User: My target is Rpo4, a subunit of archaeal DNA-directed RNA polymerase: MNPQIISEEAVSIYNMSKELKKIKKRDGELNIRTKKLEEYLNSFLNLKQEQAEELEKELVKLDVPRLKEMYIKKIIDLMPSTSDELKLILNAYPITVSKKNLDKIVSVLKKYIPKETN
The starting binder is this antibody Fv: VH: EVQLEQSGAELMKPGASVKISCKATGYDSTFQFIEWIKQRPGHSLEWIGEIFHDDGITYYNEKVKGKVTFTADASSNTAYMQLSSLTSEDSAVYYCAREESGMYYWGQGTTLTVSS VL: DIELTQSPATLSVTPGDSVSLSCRASQSVEDALHWYQQKSHESPRLLIKYASTRASGIPSRFSGSGSGTDFTLSINSVETEDFGVYFCQQSQNDEETFGGGTKLDIK

Modelled complex:
Amino acid sequence: MNPQIISEEAVSIYNMSKELKKIKKRDGELNIRTKKLEEYLNSFLNLKQEQAEELEKELVKLDVPRLKEMYIKKIIDLMPSTSDELKLILNAYPITVSKKNLDKIVSVLKKYIPKETN
Amino acid sequence: EVQLEQSGAELMKPGASVKISCKATGYDSTFQFIEWIKQRPGHSLEWIGEIFHDDGITYYNEKVKGKVTFTADASSNTAYMQLSSLTSEDSAVYYCAREESGMYYWGQGTTLTVSS
Amino acid sequence: DIELTQSPATLSVTPGDSVSLSCRASQSVEDALHWYQQKSHESPRLLIKYASTRASGIPSRFSGSGSGTDFTLSINSVETEDFGVYFCQQSQNDEETFGGGTKLDIK
């Protein structure tokens, strides 16, 4: 694997993990090289998964009106960085969320957004 | 569990400024959103606004725009409300409040008296 | 903004009576309507959230109902510790508002 490719194509880690899960589901197991790639990706996803579980708890605690658990999981999947981005995501659902509540959700998400060098 | 402790009663002159504090303890969450509510004697509760501790984002009731300023110190879990240019209309009990784990917690209240 | 009108203003009852307190909104708040109790010289306490959900630790004699513009707080078999003032509050809008309150007095 070329380290330089990893640094610039952020399509990278999440899409690769998604593709590996499809292969494992299809084949029942991975070969040695893809197993090592799965282990590498899982070290990042394990950290994100543990944070995602804590983030889900925090979003539930906000008690936003009519914000269903499935919407919360979609928000965590996409990790919007602004209230406008969050609003676009939620426009796909039959829910209206006030500006104050959009801002509350984004404020919580900001603590969990992975920090990349500027 | 969650406790909100407010600063003590204040006796102030018209035209002065005052800063009321609200310190939170017992949180099991990393995020803090503090609301402020006013209650004049014999009157209903009036929402003043809200502050998000970590972001510093604030929301004010339009009626108090320019009168009230919220600040917070996340390291000490303390929110502040500053009232400026005090008048007798500002005499009230001021509460801070916060939701945590499906419970809604109120501070004990801070009595502000503005007298000429 | 959204005005909340509570009725009656005062309700005098004997312990053991059952009562209903009304809150009417000037426009729909869907289910974003909450009930608080405030005893003399105390901070308010949340009783019911989102029209009908009791807050943690609230006795089952308290119940809420309604949606849209008309809401009711019911207290079955009032106890002596229930006397005080009851407020409704809406959180549908960014600017929250409270009703004028209903005072529950001992007869």
What is the site like?

Reply: It is mostly helical and rich in lysines, including K61, K100, K104 and K111, with a loop carrying D63, P65 and R66. Numbering is sequential along each chain. All structures and binding effects here are computed predictions, not measurements.

User: The first step is heavy-chain F31V in CDR-H1, where phenylalanine rests against target E58 and V108. Explain what it does to binding.

Reply: It enhances predicted binding and becomes the incumbent, the design that further substitutions build on. Valine contacts target V108 and K111, and the heavy-chain T30 backbone gains a hydrogen bond to target E58, although heavy-chain E100 loses its salt bridge to target K61. The smaller side chain may let the loop settle better.

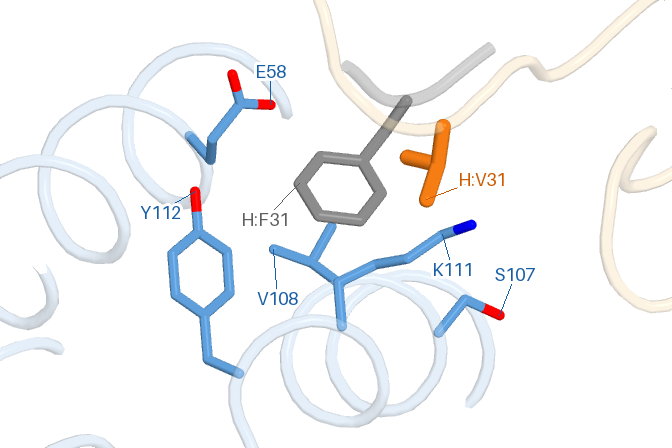
Heavy-chain F31V, with the old side chain gray, the new one orange, and target E58, S107, V108, K111 and Y112 blue. Dashes in these pictures mark polar contacts in a single prediction; the description keeps to bonds found in a majority of the models.

User: Heavy-chain F52, in CDR-H2, lies against target K100, D103 and K104. Which way does binding move with F52L?

Reply: Downward, in the prediction, so F52 stays. Leucine retains target D103 and K104 but misses K100, and CDR-H1 loses contacts with target E58 and K61. Gains elsewhere do not compensate; the broad ring probably covers this patch better.

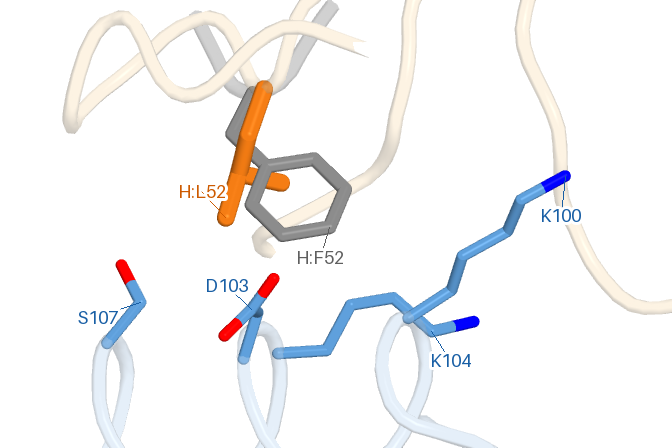
Heavy-chain F52L beside target K100, D103, K104 and S107.

User: Heavy-chain D55, in CDR-H2, hydrogen-bonds to target S107. Which binds more tightly, D55A or the incumbent?

Reply: The incumbent is predicted to, and is kept. Alanine touches target S107 but cannot accept the hydrogen bond. The binder shifts, gaining salt bridges elsewhere while losing CDR-H1 contacts, which suggests that aspartate helps position it.

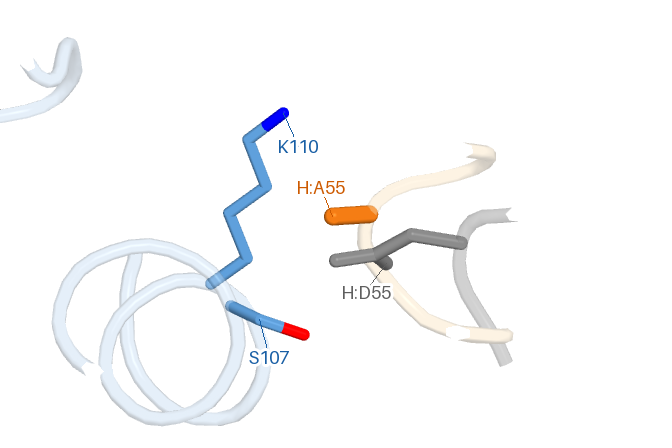
Heavy-chain D55A with target S107 and K110.

User: Light-chain D94, in CDR-L3, hydrogen-bonds to target S98 and the backbone of K99 and K100. Does D94I enhance binding?

Reply: No, it reduces predicted binding and is dropped. No reliable binding arrangement emerges, so new contacts are unknown. Aspartate may cap exposed backbone NH groups at the start of the target helix, which isoleucine cannot do.

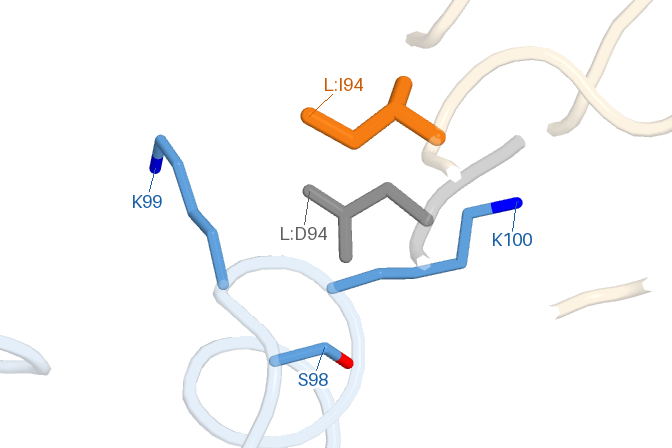
Light-chain D94I near target S98, K99 and K100.

User: Next, light-chain D94E comes with heavy-chain Y59F in CDR-H2. The aspartate holds that same backbone, while the tyrosine touches target K100 and hydrogen-bonds to D103. My colleague expects poorer binding. Do you agree?

Reply: Yes, predicted binding is far poorer, and neither is kept. The variant cannot be placed with confidence. Phenylalanine lacks the hydroxyl, and glutamate may be too long for the backbone bonds, but their effects cannot be separated.

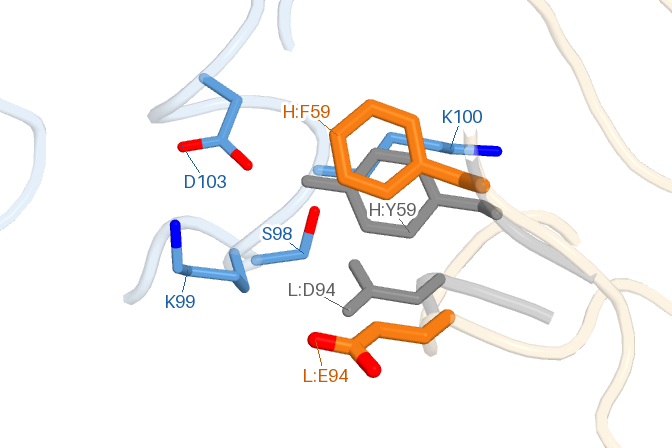
Light-chain D94E and heavy-chain Y59F laid onto the earlier design's pose, with target S98, K99, K100 and D103.

User: Heavy-chain D28, in CDR-H1, forms a salt bridge with target K61, and heavy-chain G102, in CDR-H3, grazes target D63. What do D28T and G102R do together?

Reply: They enhance modelled binding, and both join the incumbent. Threonine hydrogen-bonds to target K61, while arginine lies against target D63 and forms a salt bridge with it, as does light-chain K49. Better charge pairing there may help, though neither substitution can be credited alone.

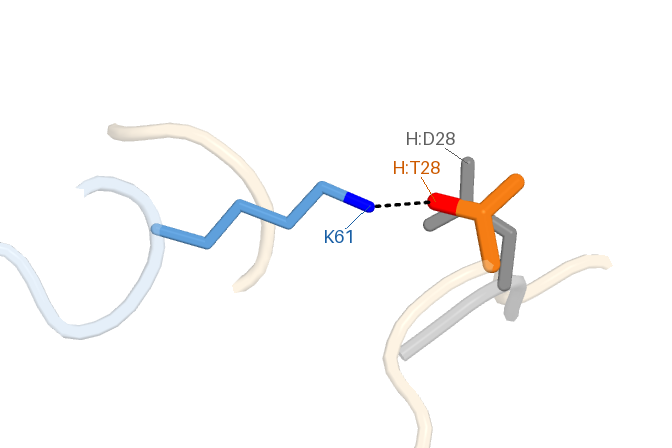
Heavy-chain D28T beside target K61.

User: Heavy-chain F33, in CDR-H1, nestles against target L62, K104 and S107. In which direction does F33Y take binding?

Reply: Sharply downward, by prediction, so F33 remains. There is no dependable structure to inspect, but the added hydroxyl may be crowded or buried without a partner.

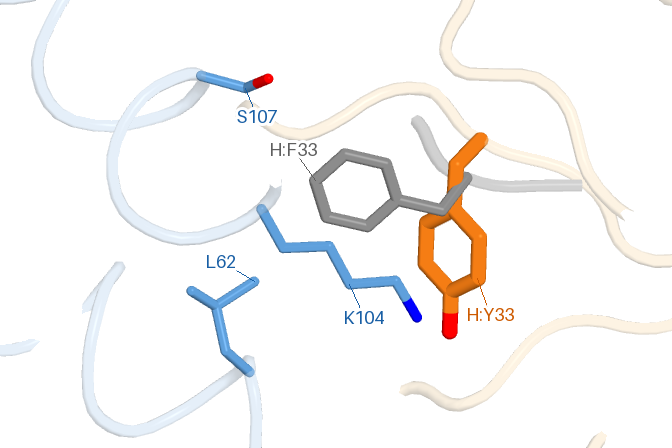
Heavy-chain F33Y overlaid on the earlier design's pose, with target L62, K104 and S107.

User: Heavy-chain S101, in CDR-H3, only brushes target K61. Compare S101Y with the incumbent: which binds more tightly?

Reply: Neither; they look about equivalent in the prediction, so serine stays. Tyrosine leans on target K61, but that extra contact apparently adds little.

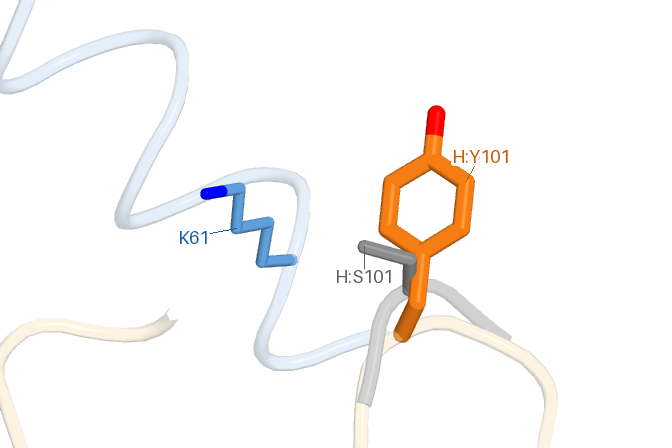
Heavy-chain S101Y next to target K61.

User: Heavy-chain D54, in CDR-H2, forms a salt bridge with target K111, and light-chain D94 holds the backbone of target K99 and K100. Does combining D54E with D94W enhance binding?

Reply: No, it greatly reduces computed binding, and both are discarded. The binder's placement becomes uncertain. Tryptophan cannot reproduce the carboxylate's bonds, and glutamate could disturb the salt bridge; either or both may be responsible.

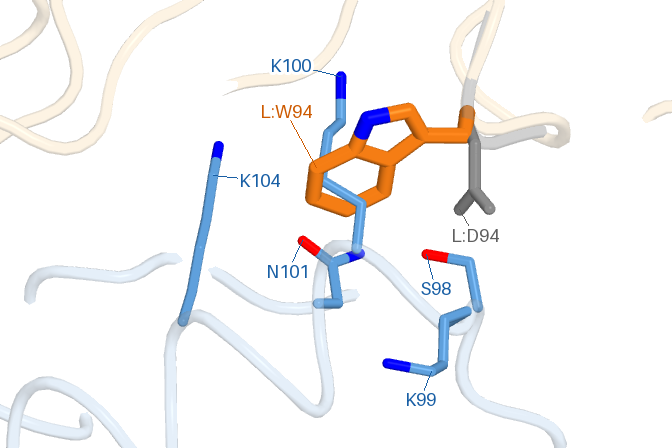
Light-chain D94W laid onto the earlier design's pose, near target S98, K99, K100, N101 and K104.

User: Heavy-chain F52 covers target K100, D103 and K104, while light-chain D31, in CDR-L1, pairs with target R66. Is F52D with D31L a poorer binder, as my colleague thinks?

Reply: Yes, it is predicted to be far poorer, so the incumbent stands. Without a trustworthy pose, the reasons are tentative: one substitution swaps a ring for negative charge near target D103, and the other removes a charged partner of target R66.

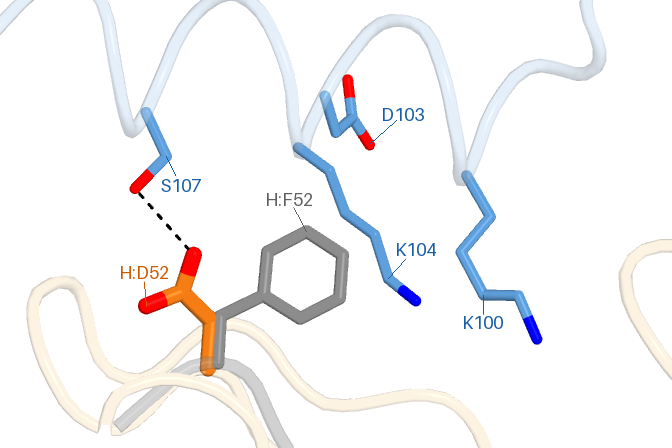
Heavy-chain F52D with target K100, D103, K104 and S107.

User: Heavy-chain Y59 touches target K100 and hydrogen-bonds to D103. Explain the effect of Y59D alone.

Reply: It severely impairs predicted binding and is not kept. No clear docking emerges. Aspartate is probably too short to replace the ring's contact and may repel target D103.

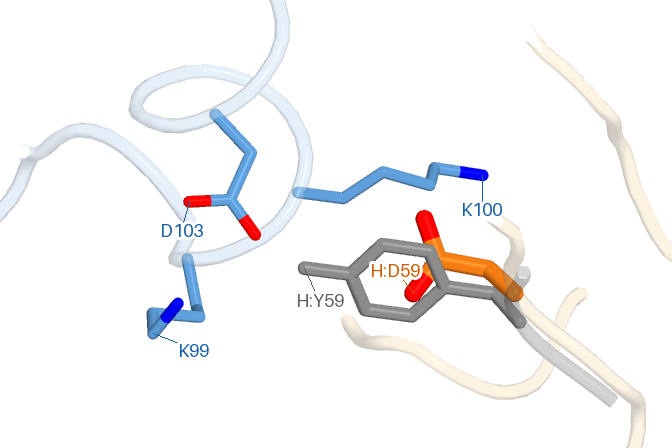
Heavy-chain Y59D overlaid on the earlier design's pose, with target K99, K100 and D103.

User: Back at heavy-chain F33, against target L62, K104 and S107, which way does F33I move binding?

Reply: Steeply downward in the model, so phenylalanine stays. Of those target residues, isoleucine reaches only K104. Together with F33Y, this suggests that the spot needs phenylalanine's shape as well as its nonpolar character.

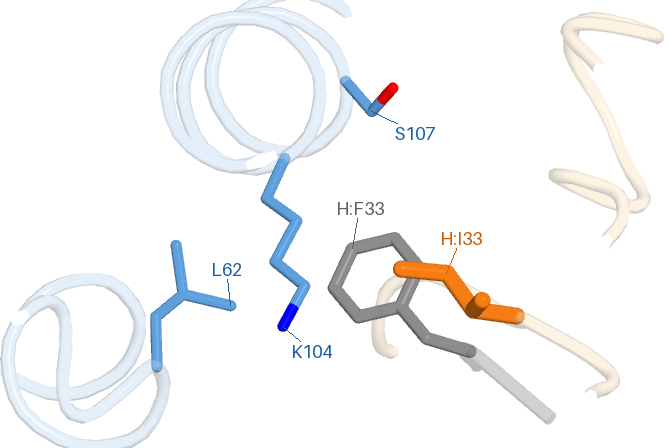
Heavy-chain F33I beside target L62, K104 and S107.

User: Heavy-chain Q32, in CDR-H1, makes no lasting contact with the target. Which binds more tightly, Q32L or the incumbent?

Reply: Q32L is predicted to, and becomes the incumbent. Leucine makes no consistent contact either, but its heavy-chain neighbors gain some: the T28 backbone hydrogen-bonds to target K61, T30 meets target K111, and V31 meets target S107. Light-chain Y50 loses its packing against target D63. The benefit is plausibly indirect, through loop shape.

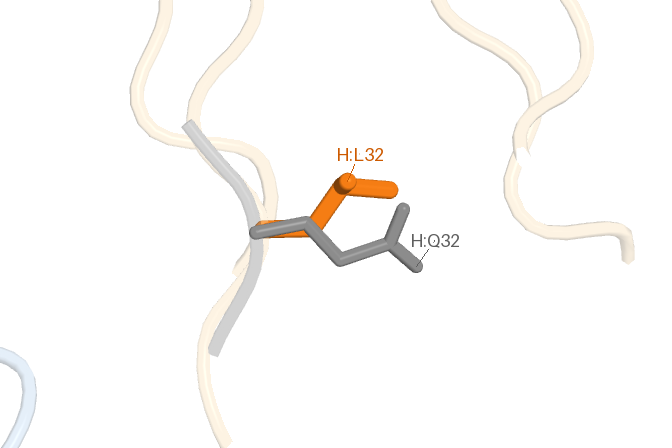
Heavy-chain Q32L, with no target residue close enough to draw.

User: Heavy-chain E99, in CDR-H3, sits near the similarly charged target D63. Does E99Q enhance binding?

Reply: No, predicted binding is essentially unaltered, and E99 stays. Glutamine removes the like-charge pairing and hydrogen-bonds to the backbone of target K61. These contacts do not explain the lack of benefit.

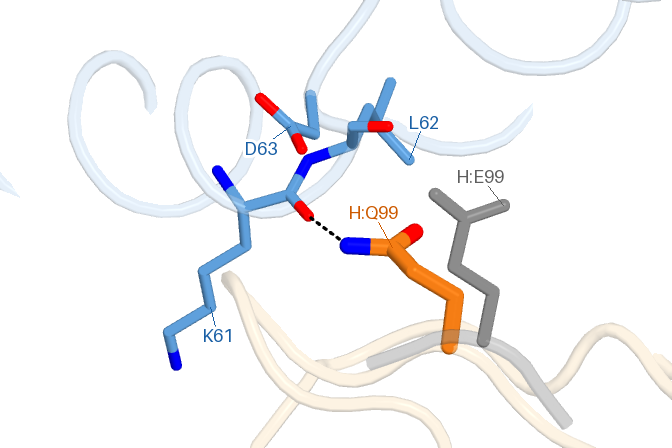
Heavy-chain E99Q near target K61, L62 and D63.

User: Light-chain E30, in CDR-L1, forms a salt bridge with target R66, and light-chain D94 holds the backbone of target K99 and K100. My colleague thinks E30D with D94Q binds more poorly. What is your opinion?

Reply: The prediction agrees, by a wide margin, and neither is retained. The complex has no convincing arrangement. A shorter acid may struggle to reach target R66, and glutamine may fit the backbone poorly. Every variant replacing light-chain D94 fares worse, although only D94I isolates that position.

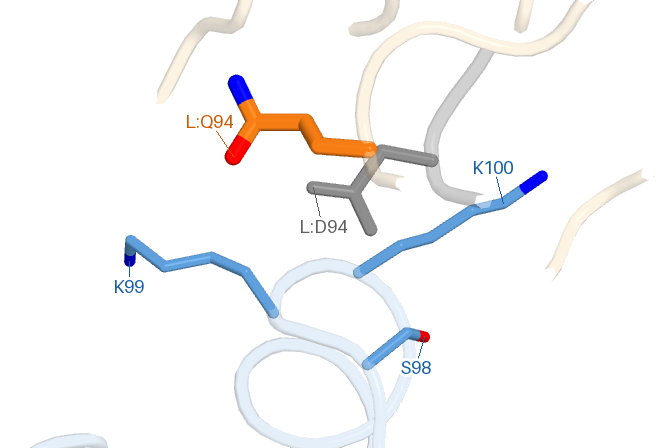
Light-chain D94Q with target S98, K99 and K100.

User: Heavy-chain S101 now lightly touches target K61 and D63. What does S101W do to binding?

Reply: It leaves predicted binding about unchanged, so the incumbent holds. Tryptophan rests on target V60 and K61, while heavy-chain T28 loses its backbone bond to K61. As with tyrosine, added bulk seems to bring no net gain.

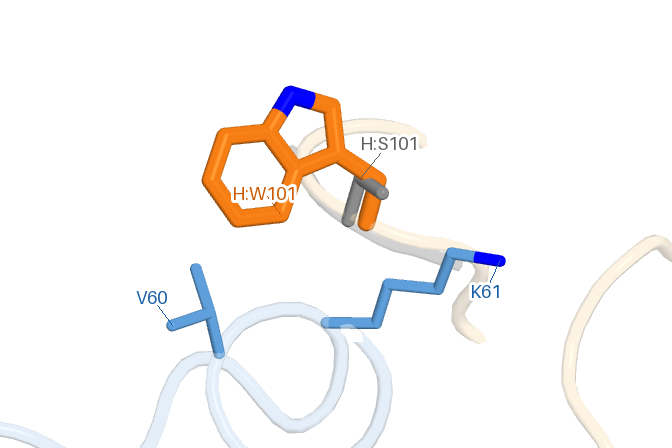
Heavy-chain S101W beside target V60 and K61.

User: Which design is best overall?

Reply: The one carrying heavy-chain D28T, F31V, Q32L and G102R. It has a confidently modelled interface and is predicted to bind far better than the start: VH: EVQLEQSGAELMKPGASVKISCKATGYTSTVLFIEWIKQRPGHSLEWIGEIFHDDGITYYNEKVKGKVTFTADASSNTAYMQLSSLTSEDSAVYYCAREESRMYYWGQGTTLTVSS VL: DIELTQSPATLSVTPGDSVSLSCRASQSVEDALHWYQQKSHESPRLLIKYASTRASGIPSRFSGSGSGTDFTLSINSVETEDFGVYFCQQSQNDEETFGGGTKLDIK

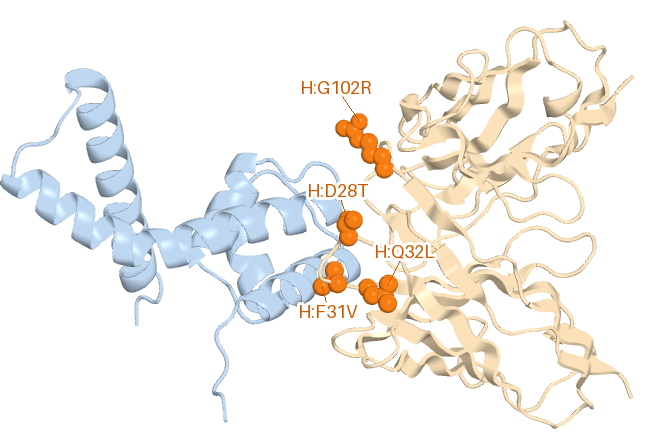
The whole final complex, with the target pale blue, the binder pale orange, and side chains that differ from the start as orange spheres.

User: What does this target want from a binder?

Reply: The predictions favor acids facing its basic residues: heavy-chain E50 at target K100 and K104, heavy-chain D54 at target K111, light-chain E96 at target K100, and light-chain E30 and D31 at target R66, though none is tested alone. They also favor aspartate at light-chain 94 for the target backbone and at heavy-chain 55 for target S107.

On the heavy chain, they favor phenylalanine at 33 and 52, tyrosine at 59, compact valine at 31 and leucine at 32. T28 and R102 help as a pair, although the arginine's salt bridge is not evident in the final model.

Large rings at heavy-chain 101 and glutamine at heavy-chain 99 offer no expected gain. The changes to avoid, by these predictions, are shrinking the three aromatic side chains, adding a hydroxyl to heavy-chain F33, and replacing either hydrogen-bonding aspartate.